Biochemist: A lone tryptophan sits among the mostly helical residues of this site on our target, protoporphyrinogen IX oxidase from a Saprospiraceae bacterium.

The target sequence: MDILTLKALHVIGFVAWFTGLYYLGRLFVYHAEAGQKPANERDILQKQYQHMMKRVYKILCNPAMMLTWTFGIAMLALNPSYFKMGWLHIKLTLLVLLLVYHVYSKSMIRKMESGKSTMSDLRLRLYNEVPTWFLAGIVFTVVLGKAELLNYAYLGGGLIVFAALLYFGIRASQGKKAA

The starting 68-residue minibinder: FIRWLIEEIAELIKKFIKFLKKIKKILKKILKRMRKNPRERRELKKLIKIIEKIITKAKKILKKLELW

The two are predicted to dock like this:
């Protein structure tokens, strides 16, 4: 098994991990929306979404995360000179923070199962866009870093602008619904 | 928050170790089929050793987290 095969498996895991996190976020939103329905519909829908959340987390999110880290670490072990590259340190930092997001999403599932309040509608939608922010940050870090074109100021500034665009886009949508 | 995070990481590492053991098993099956390619066999053995090292370090970290 060569380095290109390891890279392919790592990327497959990475894509699947984000797919799982996005799907889980949609289920969180659907669960919250079901809470506004009549009691019998609410209970049926929320119970179904809770089941789907657990399955997605167990079957997709966890295995994809493990695939990402396994083959990412294997590539680093085969070529330790990667640790001298600045973009790798940024990528690893973002990946660790994404792992914290991954772990915190488990607590969100637990809270929804127990009927406890989780987040306001705005905060929940912002929470669900966090993987989008990480995706942009990680992809630009790797692509520009490998091409030796990565400018840390532009990366940081671009990510701040992207966070603002996500926030104001979601807030505009929430303002229309609140009306 | 920190104690909760440590507990969740410990659980995750247990699952990660199980995942790595499955990967090692698959790689050993592939190695058994690659009898005529010495260079490719050597590279696959190197990867299996890396996976074993990752498992060892993960078990060490898990032990530390369970004591903490």
């Amino acid at each position: 098994m060569d380095i290109l095969t390891l890279k392919a498996l790592h990327v497959i895991g990475f894509v699947a991990w984000f797919t799982g996190l996005y799907y889980l976020g949609r289920l969180f939103v659907y669960h919250a929306e079901a809470g506004q329905k009549p009691a019998n519909e609410r209970d049926i829908l929320q119970k179904q979404y809770q089941h789907m959340m657990k399955r997605v987390y167990k079957i997709l999110c966890n295995p994809a995360m493990m695939l990402t880290w396994t083959f990412g670490i294997a590539m680093l072990a085969l070529n330790p000179s990667y640790f001298k590259m600045g973009w790798l340190h940024i990528k690893l930092t973002l990946l660790v923070l994404l792992l914290v997001y991954h772990v915190y999403s488990k607590s969100m599932i637990r809270k929804m199962e127990s009927g406890k309040s989780t987040m306001s509608d705005l905060r929940l939608r912002l929470y669900n866009e966090v993987p989008t922010w990480f995706l942009a940050g990680i992809v630009f870090t790797v692509v520009l870093g490998k091409a030796e074109l990565l400018n840390y100021a532009y990366l940081g500034g671009g990510l701040i602008v992207f966070a603002a665009l996500l926030y104001f886009g979601i807030r505009a949508s929430q303002g229309k619904k609140a009306a | 928050f920190i104690r909760w995070l440590i507990e969740e990481i410990a659980e995750l590492i247990k699952k990660f170790i199980k995942f790595l053991k499955k990967i090692k098993k698959i790689l050993k099956k592939i190695l058994k089929r690659m009898r005529k390619n010495p260079r490719e066999r050597r590279e696959l053995k190197k990867l299996i050793k890396i996976i074993e090292k990752i498992i060892t370090k993960a078990k060490k970290i898990l032990k530390k987290l369970e004591l903490w």

Structural biologist: All structures and binding effects here are computed predictions, not measurements. We compare each mutant with the reference, the best design so far.

Biochemist: What do K15E and F16W in the binder's first helix do?

Structural biologist: The modelled interaction gets stronger, and this becomes the reference. K15 sits near the like-charged target K106, whereas E15 just grazes target M66. W16 keeps the phenylalanine's contact with M66, reaches target I73 and hydrogen-bonds to target T70. Either reduced repulsion or the larger, hydrogen-bonding ring could be responsible.

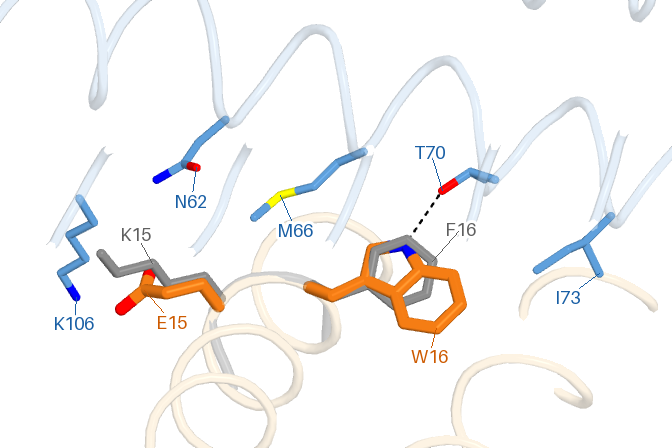
F16W and K15E, with old side chains gray, new ones orange, and target N62, M66, T70, I73 and K106 blue. Each close-up shows one of several predicted models, with close polar atoms joined by dashes; the discussion ignores those that don't recur across predictions.

Biochemist: And E43F, in the second helix?

Structural biologist: It outperforms the reference in silico and is kept. Glutamate only brushes target D2, while phenylalanine nestles against target M1, D2, I3, L6 and L78. The ring probably buries this largely nonpolar patch, which an acid beside D2 suits poorly.

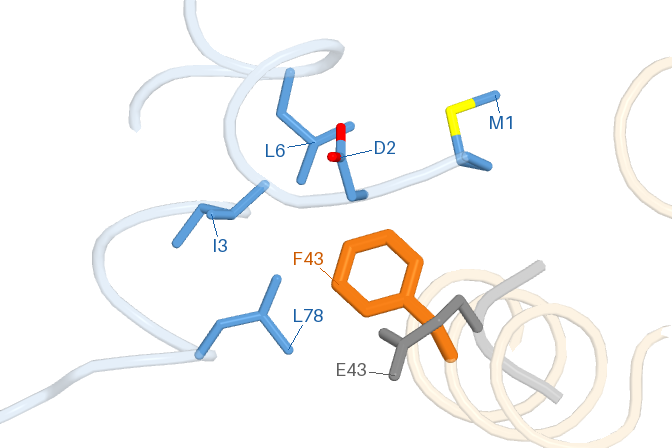
E43F with target M1, D2, I3, L6 and L78.

Biochemist: What about E15L, F19M and L20F in the first helix?

Structural biologist: The modelled interaction gets much weaker, so the reference stays. There, E15 skims target M66, F19 lies against target M66 and L67, and L20 meets target T70. The mutant cannot be placed reliably, so contacts cannot identify the culprit.

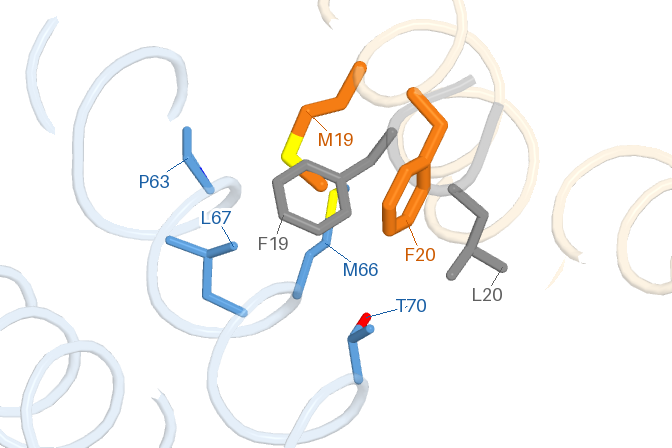
F19M and L20F with target P63, M66, L67 and T70.

Biochemist: How do I23L, F43A and I54Q fare?

Structural biologist: They underperform in silico and are dropped. L23 settles against target F71, and Q54 keeps the contact with target I73 while hydrogen-bonding to the T70 backbone. Binder W16 shifts from target I73 to M65 and W69. Alanine, however, loses the whole patch that F43 covers, which plausibly outweighs any gains.

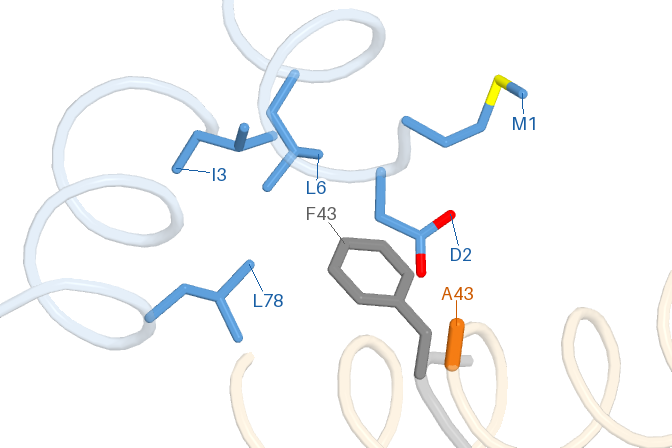
F43A with target M1, D2, I3, L6 and L78.

Biochemist: And L5F with E8D, near the binder's N-terminus?

Structural biologist: This pair outperforms in silico and is carried forward. L5 hardly reaches target V103, but F5 rests on both V103 and Y104. E8 forms salt bridges with target K106 and R110; the shorter D8 keeps the latter and lies against K106. Binder W4 moves from target S107 to R110, and W16 trades target I73 for M65 and W69. The added aromatic packing may help, though neither replacement appears alone.

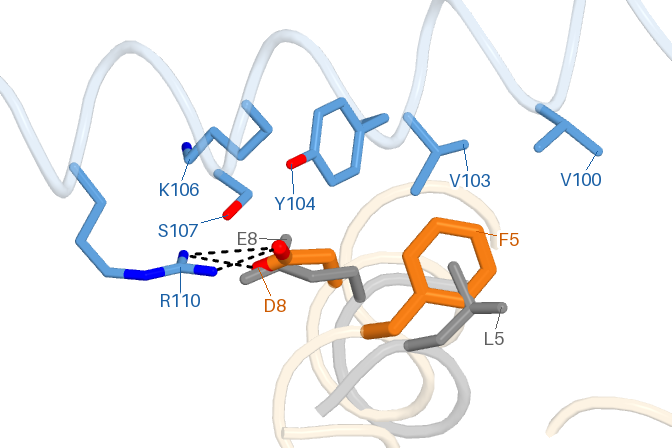
E8D and L5F with target V103, Y104, K106 and R110.

Biochemist: What happens with R33E and F43E?

Structural biologist: The modelled interaction gets weaker, and neither is kept. Binder position 33 has no lasting target contact either way. Glutamate at 43 merely skims target M1 and D2, and binder L47 takes over from L44 against M1. Losing the ring is the likelier cause.

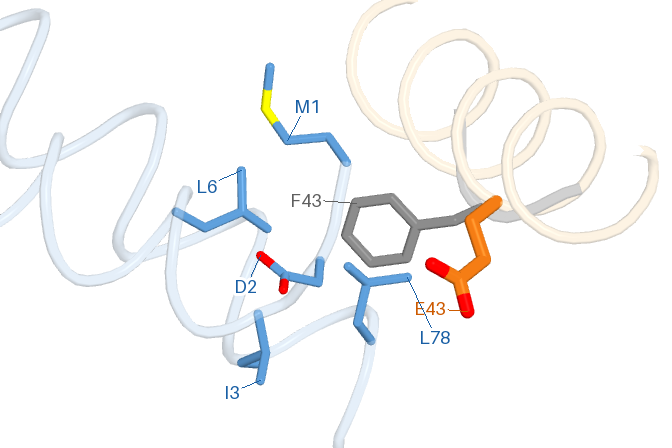
F43E with target M1, D2, I3, L6 and L78.

Biochemist: What about E15F, F43A and K46L?

Structural biologist: That mutant underperforms badly in silico and is set aside. F15 still only grazes target M66, and L46 leans on target L78 as the lysine does. A43 keeps just a trace of contact with target M1, while binder L44 loses M1 and W4 loses target R110. The new hydrophobic residues apparently cannot compensate.

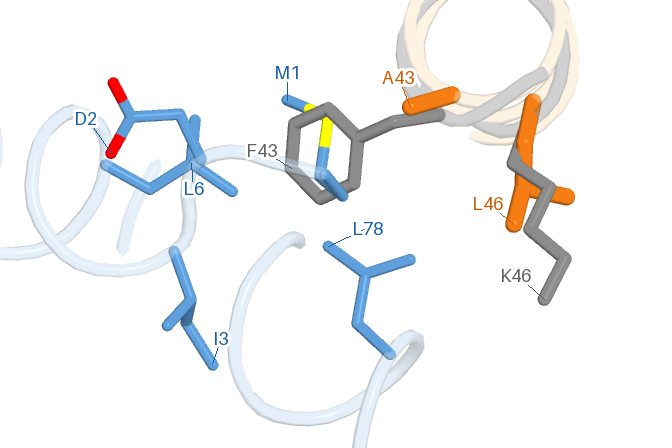
F43A and K46L with target M1, D2, I3, L6 and L78.

Biochemist: And F19L, F43H and L44K?

Structural biologist: The modelled interaction gets far weaker, leaving the reference in place. L19 holds target M66 but loses L67, and H43 retains only target D2. K44 exchanges packing against target M1 for a salt bridge with D2. Binder L12 gains target N62 and M66, yet these additions seem a poor trade for the phenylalanines' nonpolar contacts.

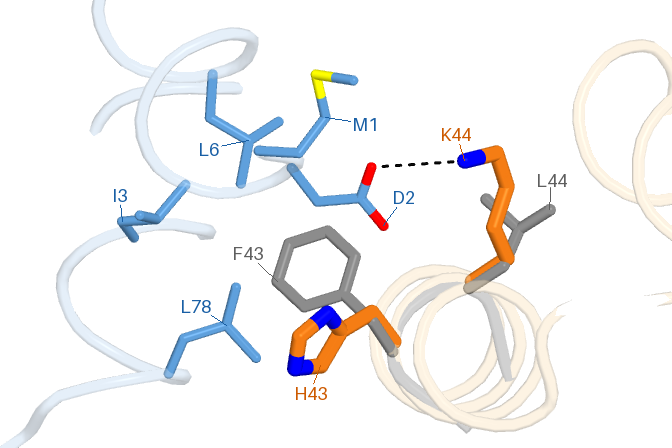
F43H and L44K with target M1, D2, I3, L6 and L78.

Biochemist: What does I50V do in the second helix?

Structural biologist: It performs about the same in silico, so isoleucine stays. Both side chains sit against target A74, A77 and L78, suggesting that the extra carbon is dispensable.

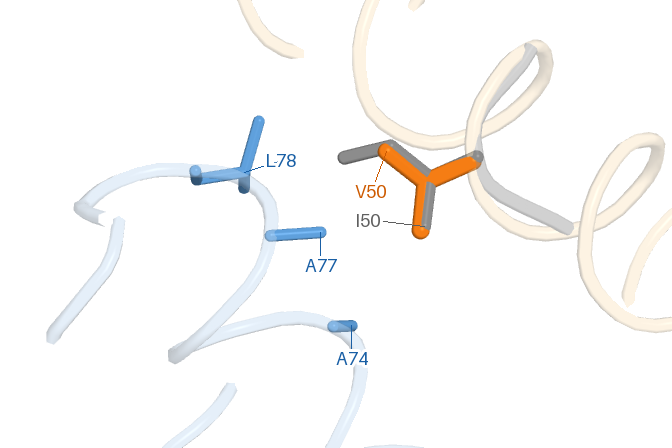
I50V with target A74, A77 and L78.

Biochemist: How about W4E, L20D and K46R?

Structural biologist: The modelled interaction gets stronger, making this the reference. D20 preserves leucine's packing against target T70 and adds a hydrogen bond to it. E4 and R46 only brush target R110 and L78, respectively, where their predecessors pack. Elsewhere, binder L12 meets target N62, E15 hydrogen-bonds to N62, and F19 reaches target P63. The first helix may sit better, but no single replacement can take the credit.

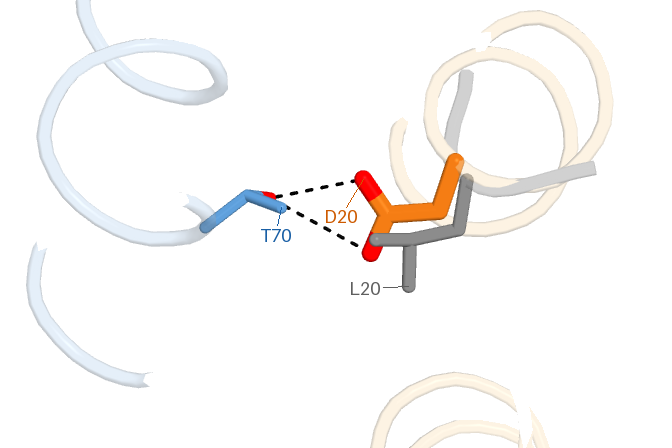
L20D with target T70.

Biochemist: And D8W with L47W, one in each helix?

Structural biologist: They underperform by a wide margin in silico and are discarded. W8 lies against target K106 and S107 but forfeits the R110 salt bridge. W47 extends leucine's contact with target L6 to M1, T5 and F71. Meanwhile, binder I9 loses target V103, and L12 and E15 lose target N62, so the added bulk may displace the first helix.

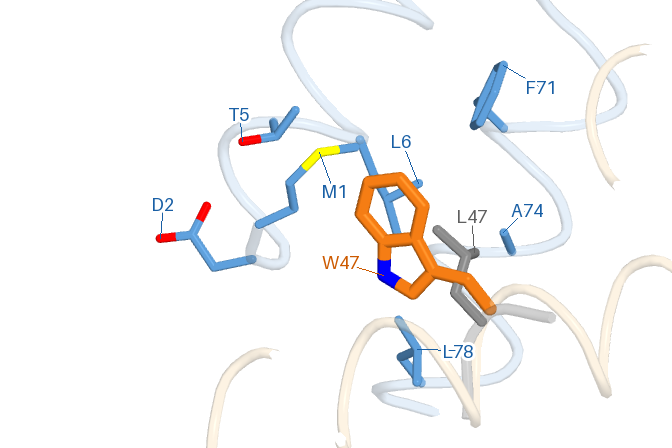
L47W with target M1, T5, L6 and F71.

Biochemist: What comes of I9A in the first helix?

Structural biologist: The modelled interaction is essentially unchanged, and the reference stands. Alanine nearly gives up isoleucine's contact with target V103, while binder F5 picks up target V100, perhaps compensating.

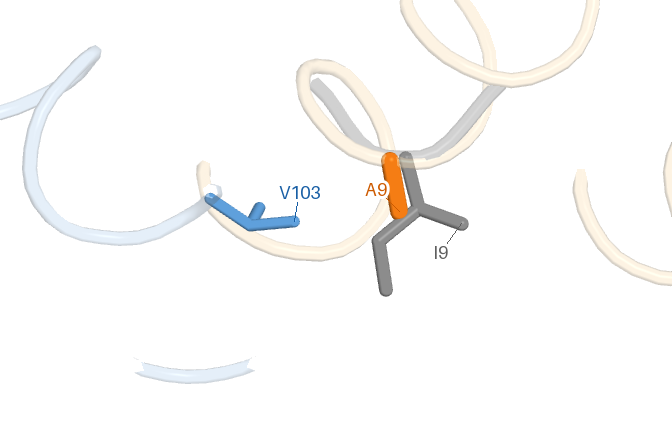
I9A with target V103.

Biochemist: And P38S, in the second helix?

Structural biologist: It comes out about level in silico and is not adopted. Neither residue engages the target steadily, and binder F5 gains target V100 without evident benefit.

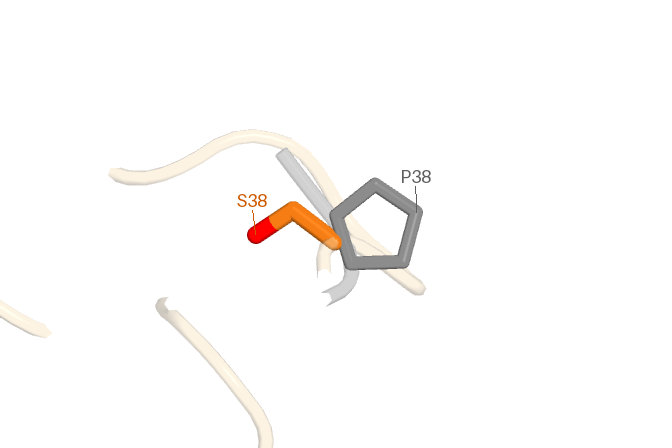
P38S, with no target residue near enough to draw.

Biochemist: What about I50V together with A58L?

Structural biologist: The modelled interaction holds about steady, so the reference remains. Valine again covers target A74, A77 and L78, and binder position 58 makes no persistent contact as alanine or leucine.

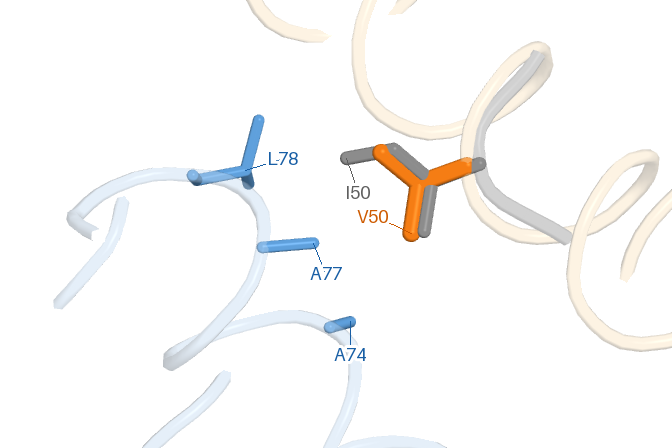
I50V with target A74, A77 and L78.

Biochemist: How do L27K and E40K fare?

Structural biologist: They underperform severely in silico and are not kept. In the reference, first-helix L27 rests on target M1, which second-helix E40 grazes. No dependable bound arrangement emerges for the mutant, so blaming added positive charge around that methionine is conjecture.

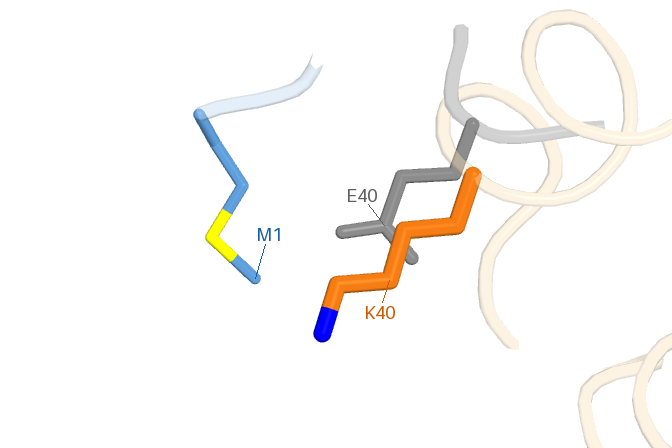
E40K with target M1.

Biochemist: And F19G with D20T?

Structural biologist: The modelled interaction gets weaker, and both are dropped. Glycine abandons the ring's contacts with target P63, M66 and L67, and may also loosen the helix. T20 scarcely reaches target T70, losing the hydrogen bond. Binder W16 slips from target M65 and W69 to I73, while F5 gains target V100. Either replacement could account for the decline.

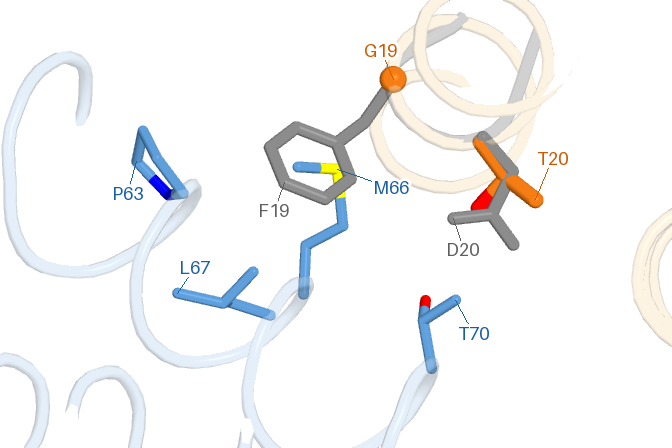
F19G and D20T with target P63, M66, L67 and T70.

Biochemist: Which design is best overall?

Structural biologist: The one carrying W4E, L5F, E8D, K15E, F16W, L20D, E43F and K46R. It far outperforms the start in silico, with a confidently predicted interface.

Its sequence: FIREFIEDIAELIKEWIKFDKKIKKILKKILKRMRKNPRERRFLKRLIKIIEKIITKAKKILKKLELW

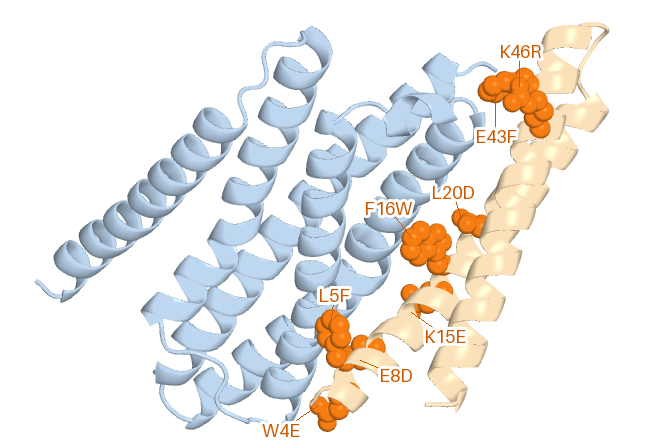
The final complex, with the target pale blue, the binder pale orange and side chains that differ from the start as orange spheres.

Biochemist: So what does this target want from a binder?

Structural biologist: The predictions favor aromatic rings on its nonpolar patches. The clearest case, supported by a single replacement, is binder F43 against the target's N-terminal residues and L78. With support only from combined replacements, they also favor F5 on target V103 and Y104, W16 on target M65, M66, W69 and T70, and F19 on target P63, M66 and L67. Acidic binder residues supply the polar partners: D8 for target R110, E15 for target K58 and N62, and D20 for target T70.

Aliphatic residues at binder positions 12, 23, 27, 44, 47, 50 and 54 fill out the interface, with valine tolerated at 50 and alanine at 9. The predictions argue against small or polar residues at 43 and, less directly, against losing the ring at 19, pairing tryptophans at 8 and 47, or pairing lysines at 27 and 40.